A minibinder against a bacterial cupin domain

This site asks one small protein to handle two kinds of chemistry. Aromatic rings, prolines and aliphatic side chains offer nonpolar surface, while charged groups, amides and exposed backbone lie close by, and covering a polar group without giving it a partner costs energy. The target is a bacterial cupin type-2 domain-containing protein, and the binder has 73 residues. Every structure and binding outcome described here is computed, not measured.

Target sequence: MHDNEASATAPLQSFILTLPGPEVPYFPILSPPQSVTMRSGLVTLQMGGSVGEHSTKDNEEILVILEGAGEVEAAGYGRRPVKAGQVVFIPPATVHNVYNTDAAPLRYVFIVARAV

Starting binder sequence: QKKYSREELERLFEEAAESYEEEIEEVPMATPENFVQLAEQIVEQFNMSPEDAEYFMRKIRRFLRRRFGGKFR

A model of the two together, with the target as the first chain:
Amino acid sequence: MHDNEASATAPLQSFILTLPGPEVPYFPILSPPQSVTMRSGLVTLQMGGSVGEHSTKDNEEILVILEGAGEVEAAGYGRRPVKAGQVVFIPPATVHNVYNTDAAPLRYVFIVARAV
Amino acid sequence: QKKYSREELERLFEEAAESYEEEIEEVPMATPENFVQLAEQIVEQFNMSPEDAEYFMRKIRRFLRRRFGGKFR
């Protein structure tokens, strides 16, 4: 095991993004090679929507709930309410989904990083 | 603006394509246009010249067309 080299082309630059409003269903924030490991995006779910079932696979993930309320469903954990101001941790190899069960848009940022 | 060698642009493309393959599986609601937007952020972050940006984006769009099929133009 050894340290992986940074991006092969150049040192990464810092940057600032402004997140769009709730009319944008998905806004990608960053992904390699903009970063070394992390991926991130902003999800906005309208009433009755869901992000869709998927697995974290070899990654670990947090969700930062910015606005609204809904539910997170995760294998081995069940379906639990979430709301603005909360953070959700989802370990590797976990099938999960996020649902907007409220009338207002549910908006959250996910951050995913390689765990294995 | 910075000029990149063809090898550097290919490396950036390969890294982006690899990470986009993973994101496609992790974010079911993502569209090919979302990845075009993400790739344009790479062009901006790396301060690519117009010629380099055109080359890089052409490879990205070809990858997305192949991956998403006829749904993406």

The binder meets the target with two helices and the loop between them. Helix 1 runs past the target's Pro32 and Pro33 and brings glutamates to its Arg39 and Lys57. The loop lies against a largely nonpolar patch around the target's Tyr26, Val43 and Phe110, and helix 2 follows the target from Pro28 to Gln34. Mutations are always in the binder, and each mutant is built on the running best and compared with it.

The first mutant is L12M+Q41S. Leu12, in helix 1, rests on the target's Pro33, and Gln41, in helix 2, hydrogen-bonds to the backbone of the target's Ile29. Predicted affinity is essentially unchanged, so the starting design stays. Met12 keeps the proline contact, and Ser41 bonds to the target's Gln34 instead. These look like roughly even exchanges.

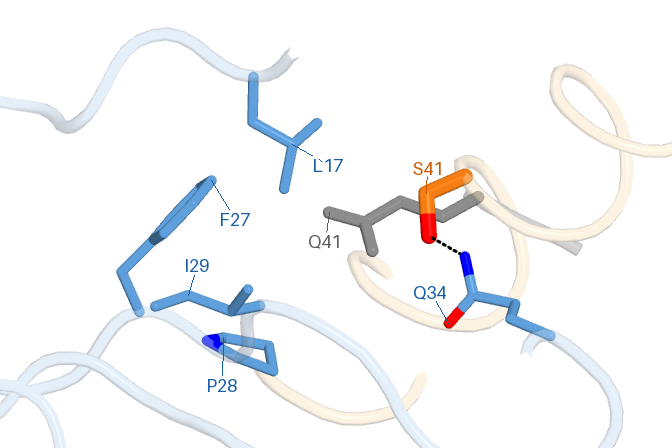
Q41S near the target's Pro28, Ile29 and Gln34, with the old side chain gray, the new one orange and target residues blue. These views use one predicted model apiece and draw its polar contacts as dashes; the text goes by what most predictions agree on, which may be fewer bonds.

L12R+S19E changes Leu12 along with Ser19, which touches the target's Pro32 and hydrogen-bonds to its backbone. Predicted affinity falls, and the pair is dropped. Glu19 forms a salt bridge with the target's Arg39 but gives up the backbone bond, and Arg12 only grazes Pro33. The new ion pair may not repay those losses, especially as binder glutamates already serve Arg39.

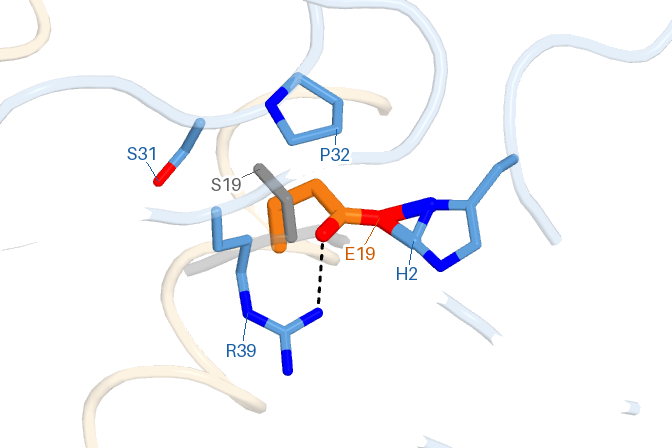
S19E with the target's Ser31, Pro32 and Arg39.

L38Q replaces a helix 2 leucine that lies against the target's Pro28 and Leu30. The mutation is predicted to stabilize the complex, and this mutant becomes the running best. Gln38 keeps the Pro28 contact and hydrogen-bonds to the target's Ser31 and Gln34. The binder's Gln45 also bonds to Gln34 in a new way, although it and Gln41 lose their bonds to target backbone. An amide probably suits this spot because it satisfies polar groups that leucine cannot.

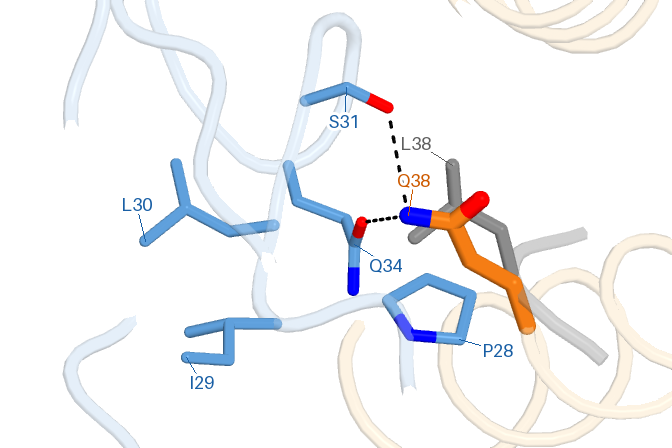
L38Q among the target's Pro28, Leu30, Ser31 and Gln34.

In V27W+Q41V, the loop's Val27 starts out against the target's Tyr26 and Phe110, while Gln41 now only brushes the surface around the target's Pro28. The mutant comes out far behind in the prediction and is discarded. Trp27 reaches further, to the target's Val43, Val51 and His54, but the binder's Met29 loses the target's Leu45 and its Gln45 loses the bond to Gln34. The indole may crowd the loop, or valine, a poor helix former, may unsettle helix 2.

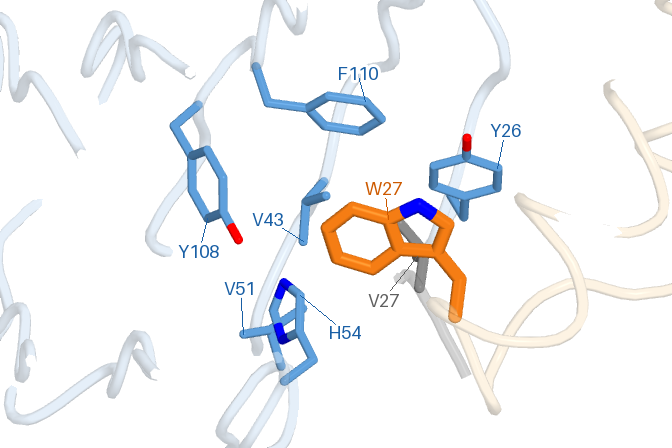
V27W with the target's Tyr26, Val43, Val51, His54 and Phe110.

E15F+Q38F puts aromatic rings in place of Glu15, which leans on the target's Pro33, and Gln38, with its bonds to the target's Ser31 and Gln34. Predicted affinity falls sharply, and neither is kept. Phe15 still touches Pro33, while Phe38 covers Ser31 and Gln34 without bonding to them. Leaving those groups unpartnered is a plausible cost, though Phe15 may contribute too.

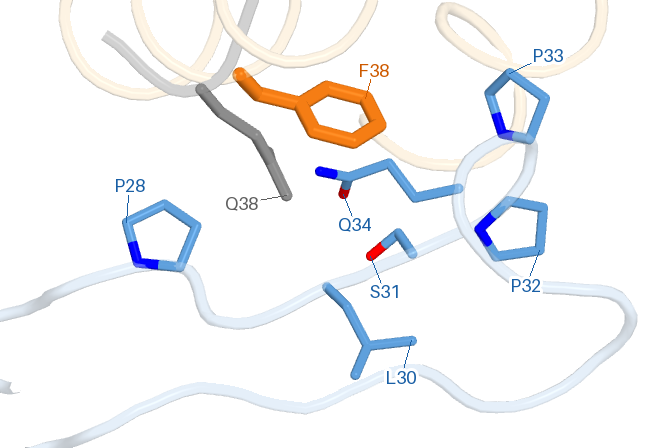
Q38F beside the target's Pro28, Ser31 and Gln34.

Next comes E25K+Q45F. Glu25 forms a salt bridge with the target's Lys57, and Gln45 lies on the target's Phe15 while bonding to its Gln34. The pair is computed to be unfavorable and is set aside. Lys25 places positive charge beside Lys57. Phe45 spreads over the target's Leu12, Gln13, Phe15 and Gln34, but Gln34 loses its bonds to both binder positions 38 and 45. Either repulsion or the missing hydrogen bonds could explain the result.

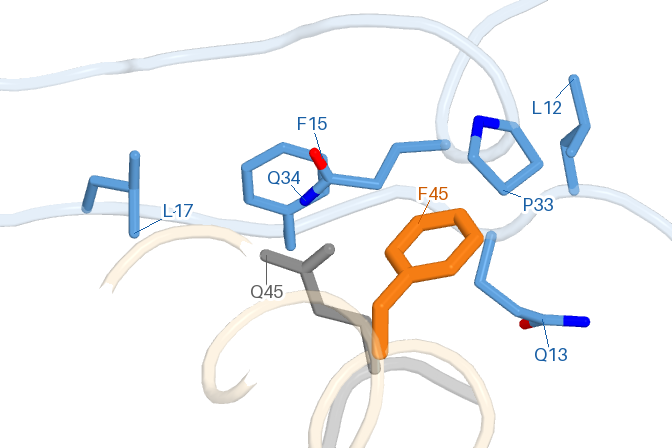
Q45F with the target's Leu12, Gln13, Phe15 and Gln34.

Y20W+Q41R alters Tyr20, a helix 1 residue with no lasting hold on the target, and the lightly touching Gln41. This combination is predicted to boost binding, and both mutations join the running best. Arg41 lays its long side chain against the target's Leu17 and hydrogen-bonds to the backbone of its Pro28, whereas Trp20 only skims the target's Ser31. The arginine makes the more visible difference, but the tryptophan could matter too, perhaps within the binder's own fold.

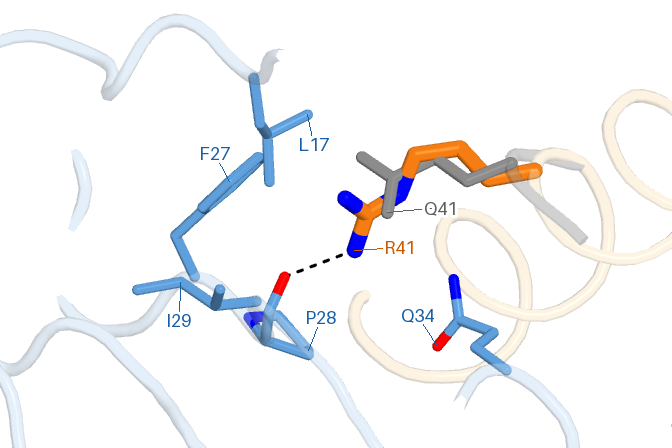
Q41R near the target's Leu17, Pro28 and Ile29.

N34H changes a helix 2 asparagine that bonds to the backbone of the target's Tyr26 and nestles against that residue and Pro28. The mutation is predicted to diminish binding, so Asn34 stays. His34 makes the same contacts, which leaves the decline without a clear explanation. The larger ring may simply fit less comfortably.

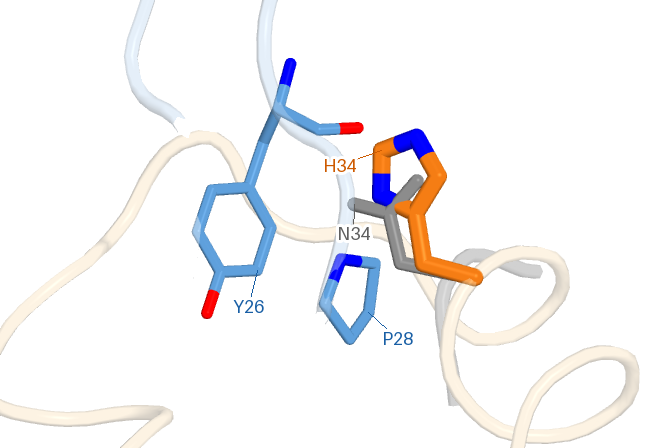
N34H beside the target's Tyr26 and Pro28.

R41W tests the arginine that touches the target's Leu17 and bonds to its Pro28 backbone. The prediction is about level, and Arg41 is retained. Trp41 keeps the Leu17 contact without the hydrogen bond. That bond therefore seems dispensable, at least when a large side chain still reaches the leucine.

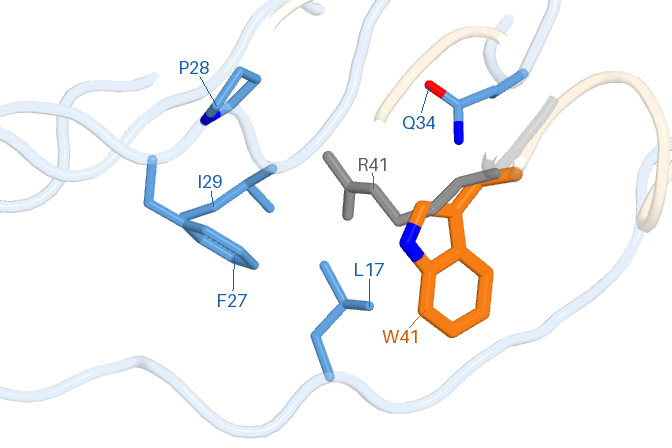
R41W with the target's Leu17, Phe27 and Pro28.

Q45V shortens the helix 2 glutamine that contacts the target's Phe15 and hydrogen-bonds to its Gln34. It is predicted to destabilize the complex severely and is rejected. Val45 makes no persistent contact with the target. Valine lacks both the reach and the amide of glutamine, and as a lone mutation it gives direct evidence that this position matters in the model.

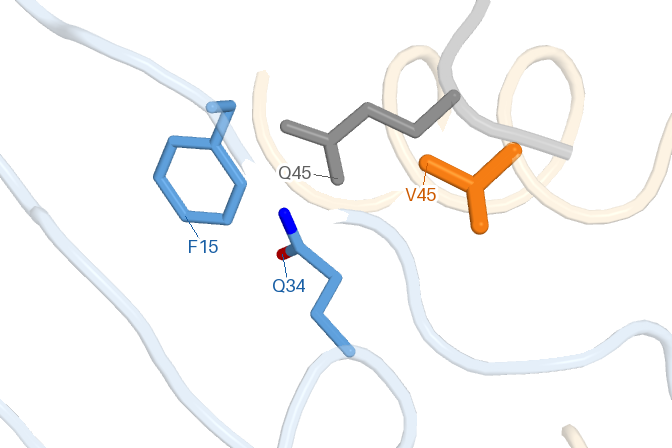
Q45V with the target's Phe15 and Gln34.

V27E introduces a charge where the loop's valine meets the target's Tyr26 and Phe110. The mutant comes out behind in the prediction, and Val27 remains. Glu27 touches the same rings but gains no salt bridge. The likely cost is taking a carboxylate partly out of water with nothing to compensate it.

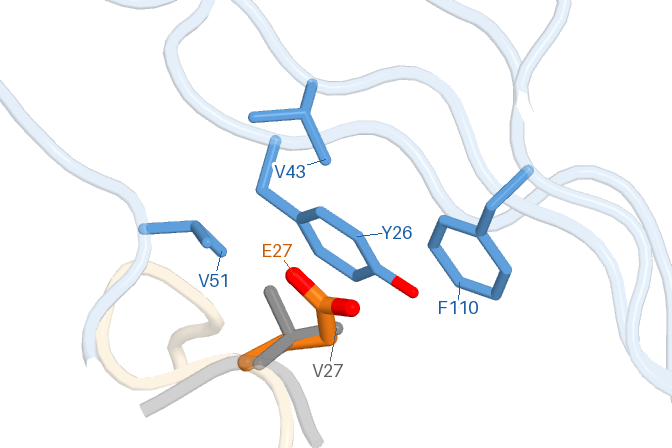
V27E near the target's Tyr26, Val43 and Phe110.

K2D reverses the charge of a lysine near the binder's amino terminus that touches the target's Ala10. Predicted affinity hardly moves, and the running best stands. Asp2 has no stable contact with the target, suggesting that this peripheral touch is worth little.

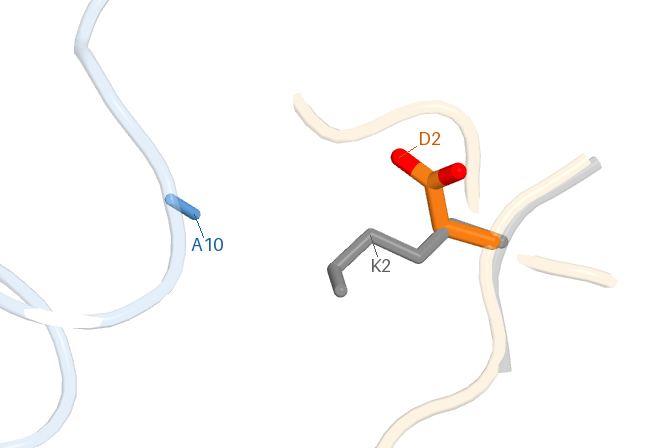
K2D near the target's Ala10.

E26K+F46L involves both helices. Glu26 pairs with the target's Arg39 and lies against its His54, with a backbone hydrogen bond there, while Phe46 touches the target's Pro33. The pair is computed to be neutral and is not adopted. Lys26 still bonds to His54, reaches the target's Phe110 and forms a salt bridge with its Glu61; Leu46 shifts to the target's Ala10. The charge reversal is probably tolerated because partners of both signs are within reach.

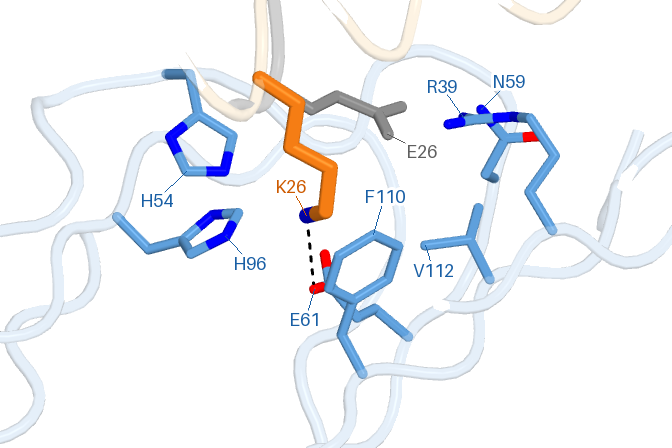
E26K among the target's Arg39, His54, Glu61 and Phe110.

V43A trims a helix 2 valine of the binder that has no regular contact with the target. Predicted binding stays about the same, and the valine is kept. Ala43 does not engage the target either, consistent with a position outside the interface.

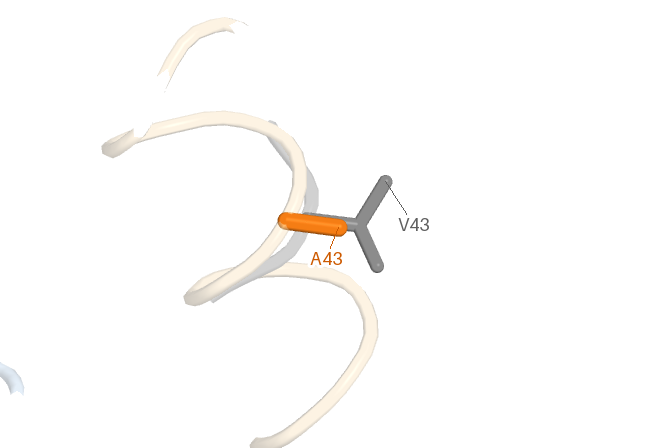
V43A, with no target residue close enough to be drawn.

A30Y+Q45V enlarges the loop's Ala30, which sits on the target's Tyr26, and again removes the glutamine that meets the target's Phe15 and Gln34. The combination is computed to be strongly unfavorable and is abandoned. Tyr30 adds contact with the target's Pro28, but the binder's Glu23 loses its hold on Tyr26. Val45 touches the target's Gln13 and Phe15 without bonding to Gln34. Since Q45V alone causes a large predicted drop, this says little about Tyr30 except that it offers no rescue.

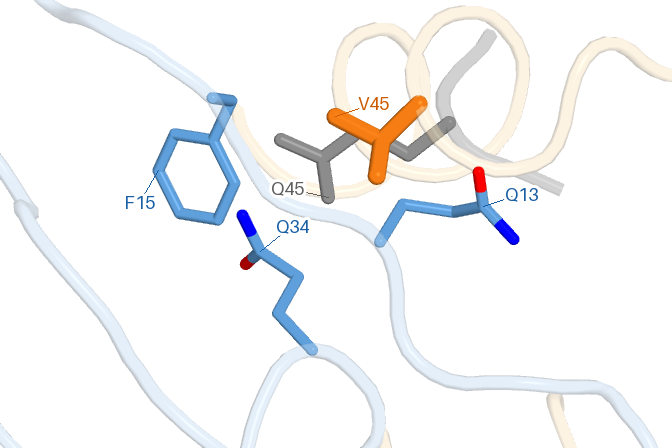
Q45V with the target's Gln13, Phe15 and Gln34.

K2F+Q38W replaces Lys2, next to the target's Ala10, and Gln38, which touches the target's Pro28 and bonds to its Ser31 and Gln34. The mutant roughly ties in the prediction and is not carried forward. Phe2 merely brushes the target's Thr9. Trp38 lies across Pro28, Ser31, Pro32 and Gln34 and keeps a hydrogen bond to Gln34. Unlike phenylalanine, tryptophan has a ring NH to donate, which may be why this aromatic residue is accommodated.

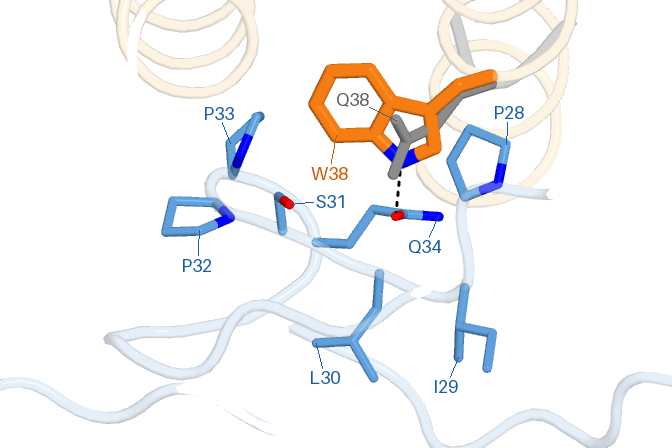
Q38W with the target's Pro28, Ser31, Pro32 and Gln34.

E23M+V27T changes Glu23, which hydrogen-bonds to the target's Tyr26, and Val27, which touches that ring and Phe110. Predicted affinity holds steady, leaving the running best in place. Met23 rests against the target's Arg39, and the binder's Glu22 switches its salt bridge from Arg39 to the target's Lys57. Thr27 preserves valine's contacts, probably because it is uncharged and nearly the same shape.

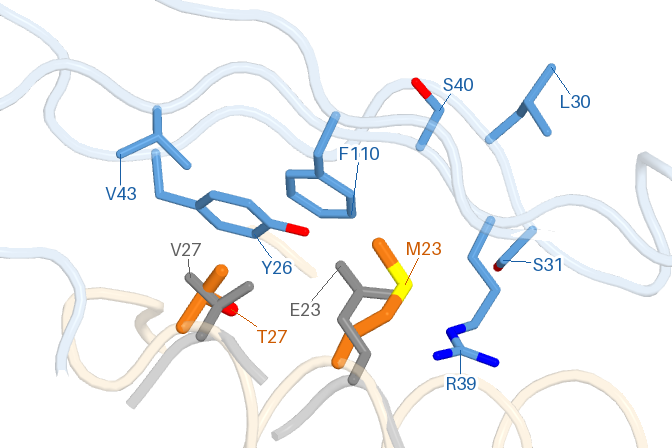
E23M+V27T with the target's Tyr26, Arg39 and Phe110.

In L12N+E26P, the residues replaced are the leucine on the target's Pro33 and the glutamate that engages its Arg39 and His54. Predicted affinity falls, and both are left as they were. Asn12 still touches Pro33, though with a more polar side chain. Pro26 stays against His54 but loses the salt bridge and the backbone hydrogen bond. Unlike lysine here, proline finds no replacement partner, and it may also distort the end of helix 1; the share due to Asn12 is unknown.

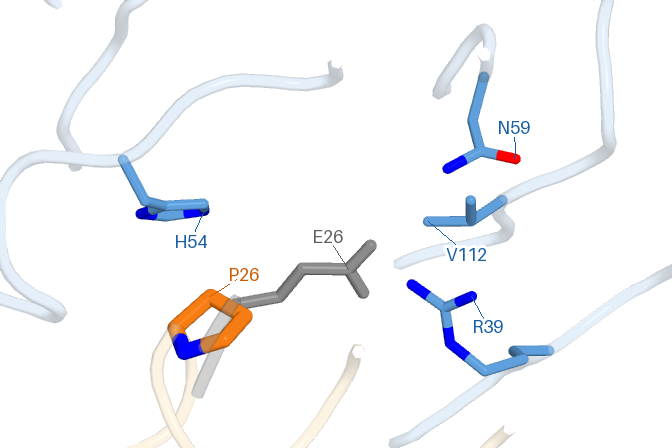
E26P near the target's Arg39, His54 and Asn59.

A16L+E23T changes Ala16, which only just reaches the target's Pro32 and Pro33, and Glu23, bonded to the target's Tyr26. The mutant comes out ahead in the prediction and becomes the running best. Leu16 settles against Pro33, while the binder's Ile42 loses its contact there. Thr23 stays on Tyr26 and hydrogen-bonds to the target's Arg39. Better cover for the proline and a short side chain that serves both neighbors are plausible gains, but they cannot be separated.

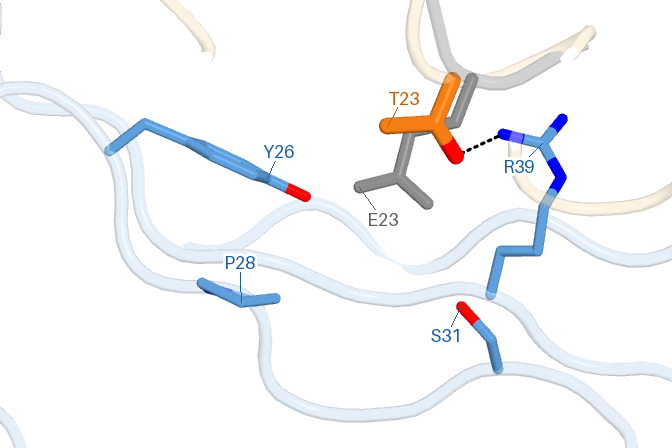
E23T with the target's Tyr26, Ser31 and Arg39.

That mutant is the best design overall, carrying A16L+Y20W+E23T+L38Q+Q41R. It comes out far ahead of the start in the prediction, and its interface is modelled with confidence.

Final binder sequence: QKKYSREELERLFEELAESWEETIEEVPMATPENFVQQAERIVEQFNMSPEDAEYFMRKIRRFLRRRFGGKFR

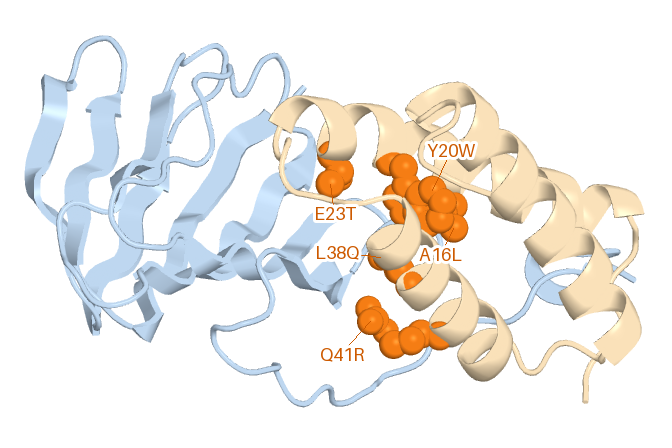
The whole final complex, with the target pale blue, the binder pale orange and side chains that differ from the start as orange spheres.

For this target, the predictions favor a binder that pairs nonpolar contact with well-placed hydrogen bonds. The clearest evidence is in helix 2: glutamines at binder positions 38 and 45 to partner the target's Ser31 and Gln34, and asparagine rather than histidine at 34, beside the target's Tyr26. Tryptophan appears tolerable at 38, and position 41 accepts arginine or tryptophan against the target's Leu17. In the loop, the predictions favor a compact, uncharged residue at 27 against the target's Tyr26 and Phe110, with the binder's Met29 covering the neighboring nonpolar patch.

In helix 1, where the evidence comes from paired mutations, the favored design has leucines at 12 and 16 on the target's Pro33, threonine at 23 between its Tyr26 and Arg39, and glutamates facing its Arg39 and Lys57, though lysine at 26 can find another partner. Binder positions 2 and 43 seem to matter little. The predictions argue against valine at 45 and glutamate at 27 and, less directly, against tryptophan at 27, phenylalanine at 38 or 45, proline at 26 and a positive charge beside the target's Lys57. Touching more of the target does not by itself raise predicted affinity, particularly when its polar groups lose their partners.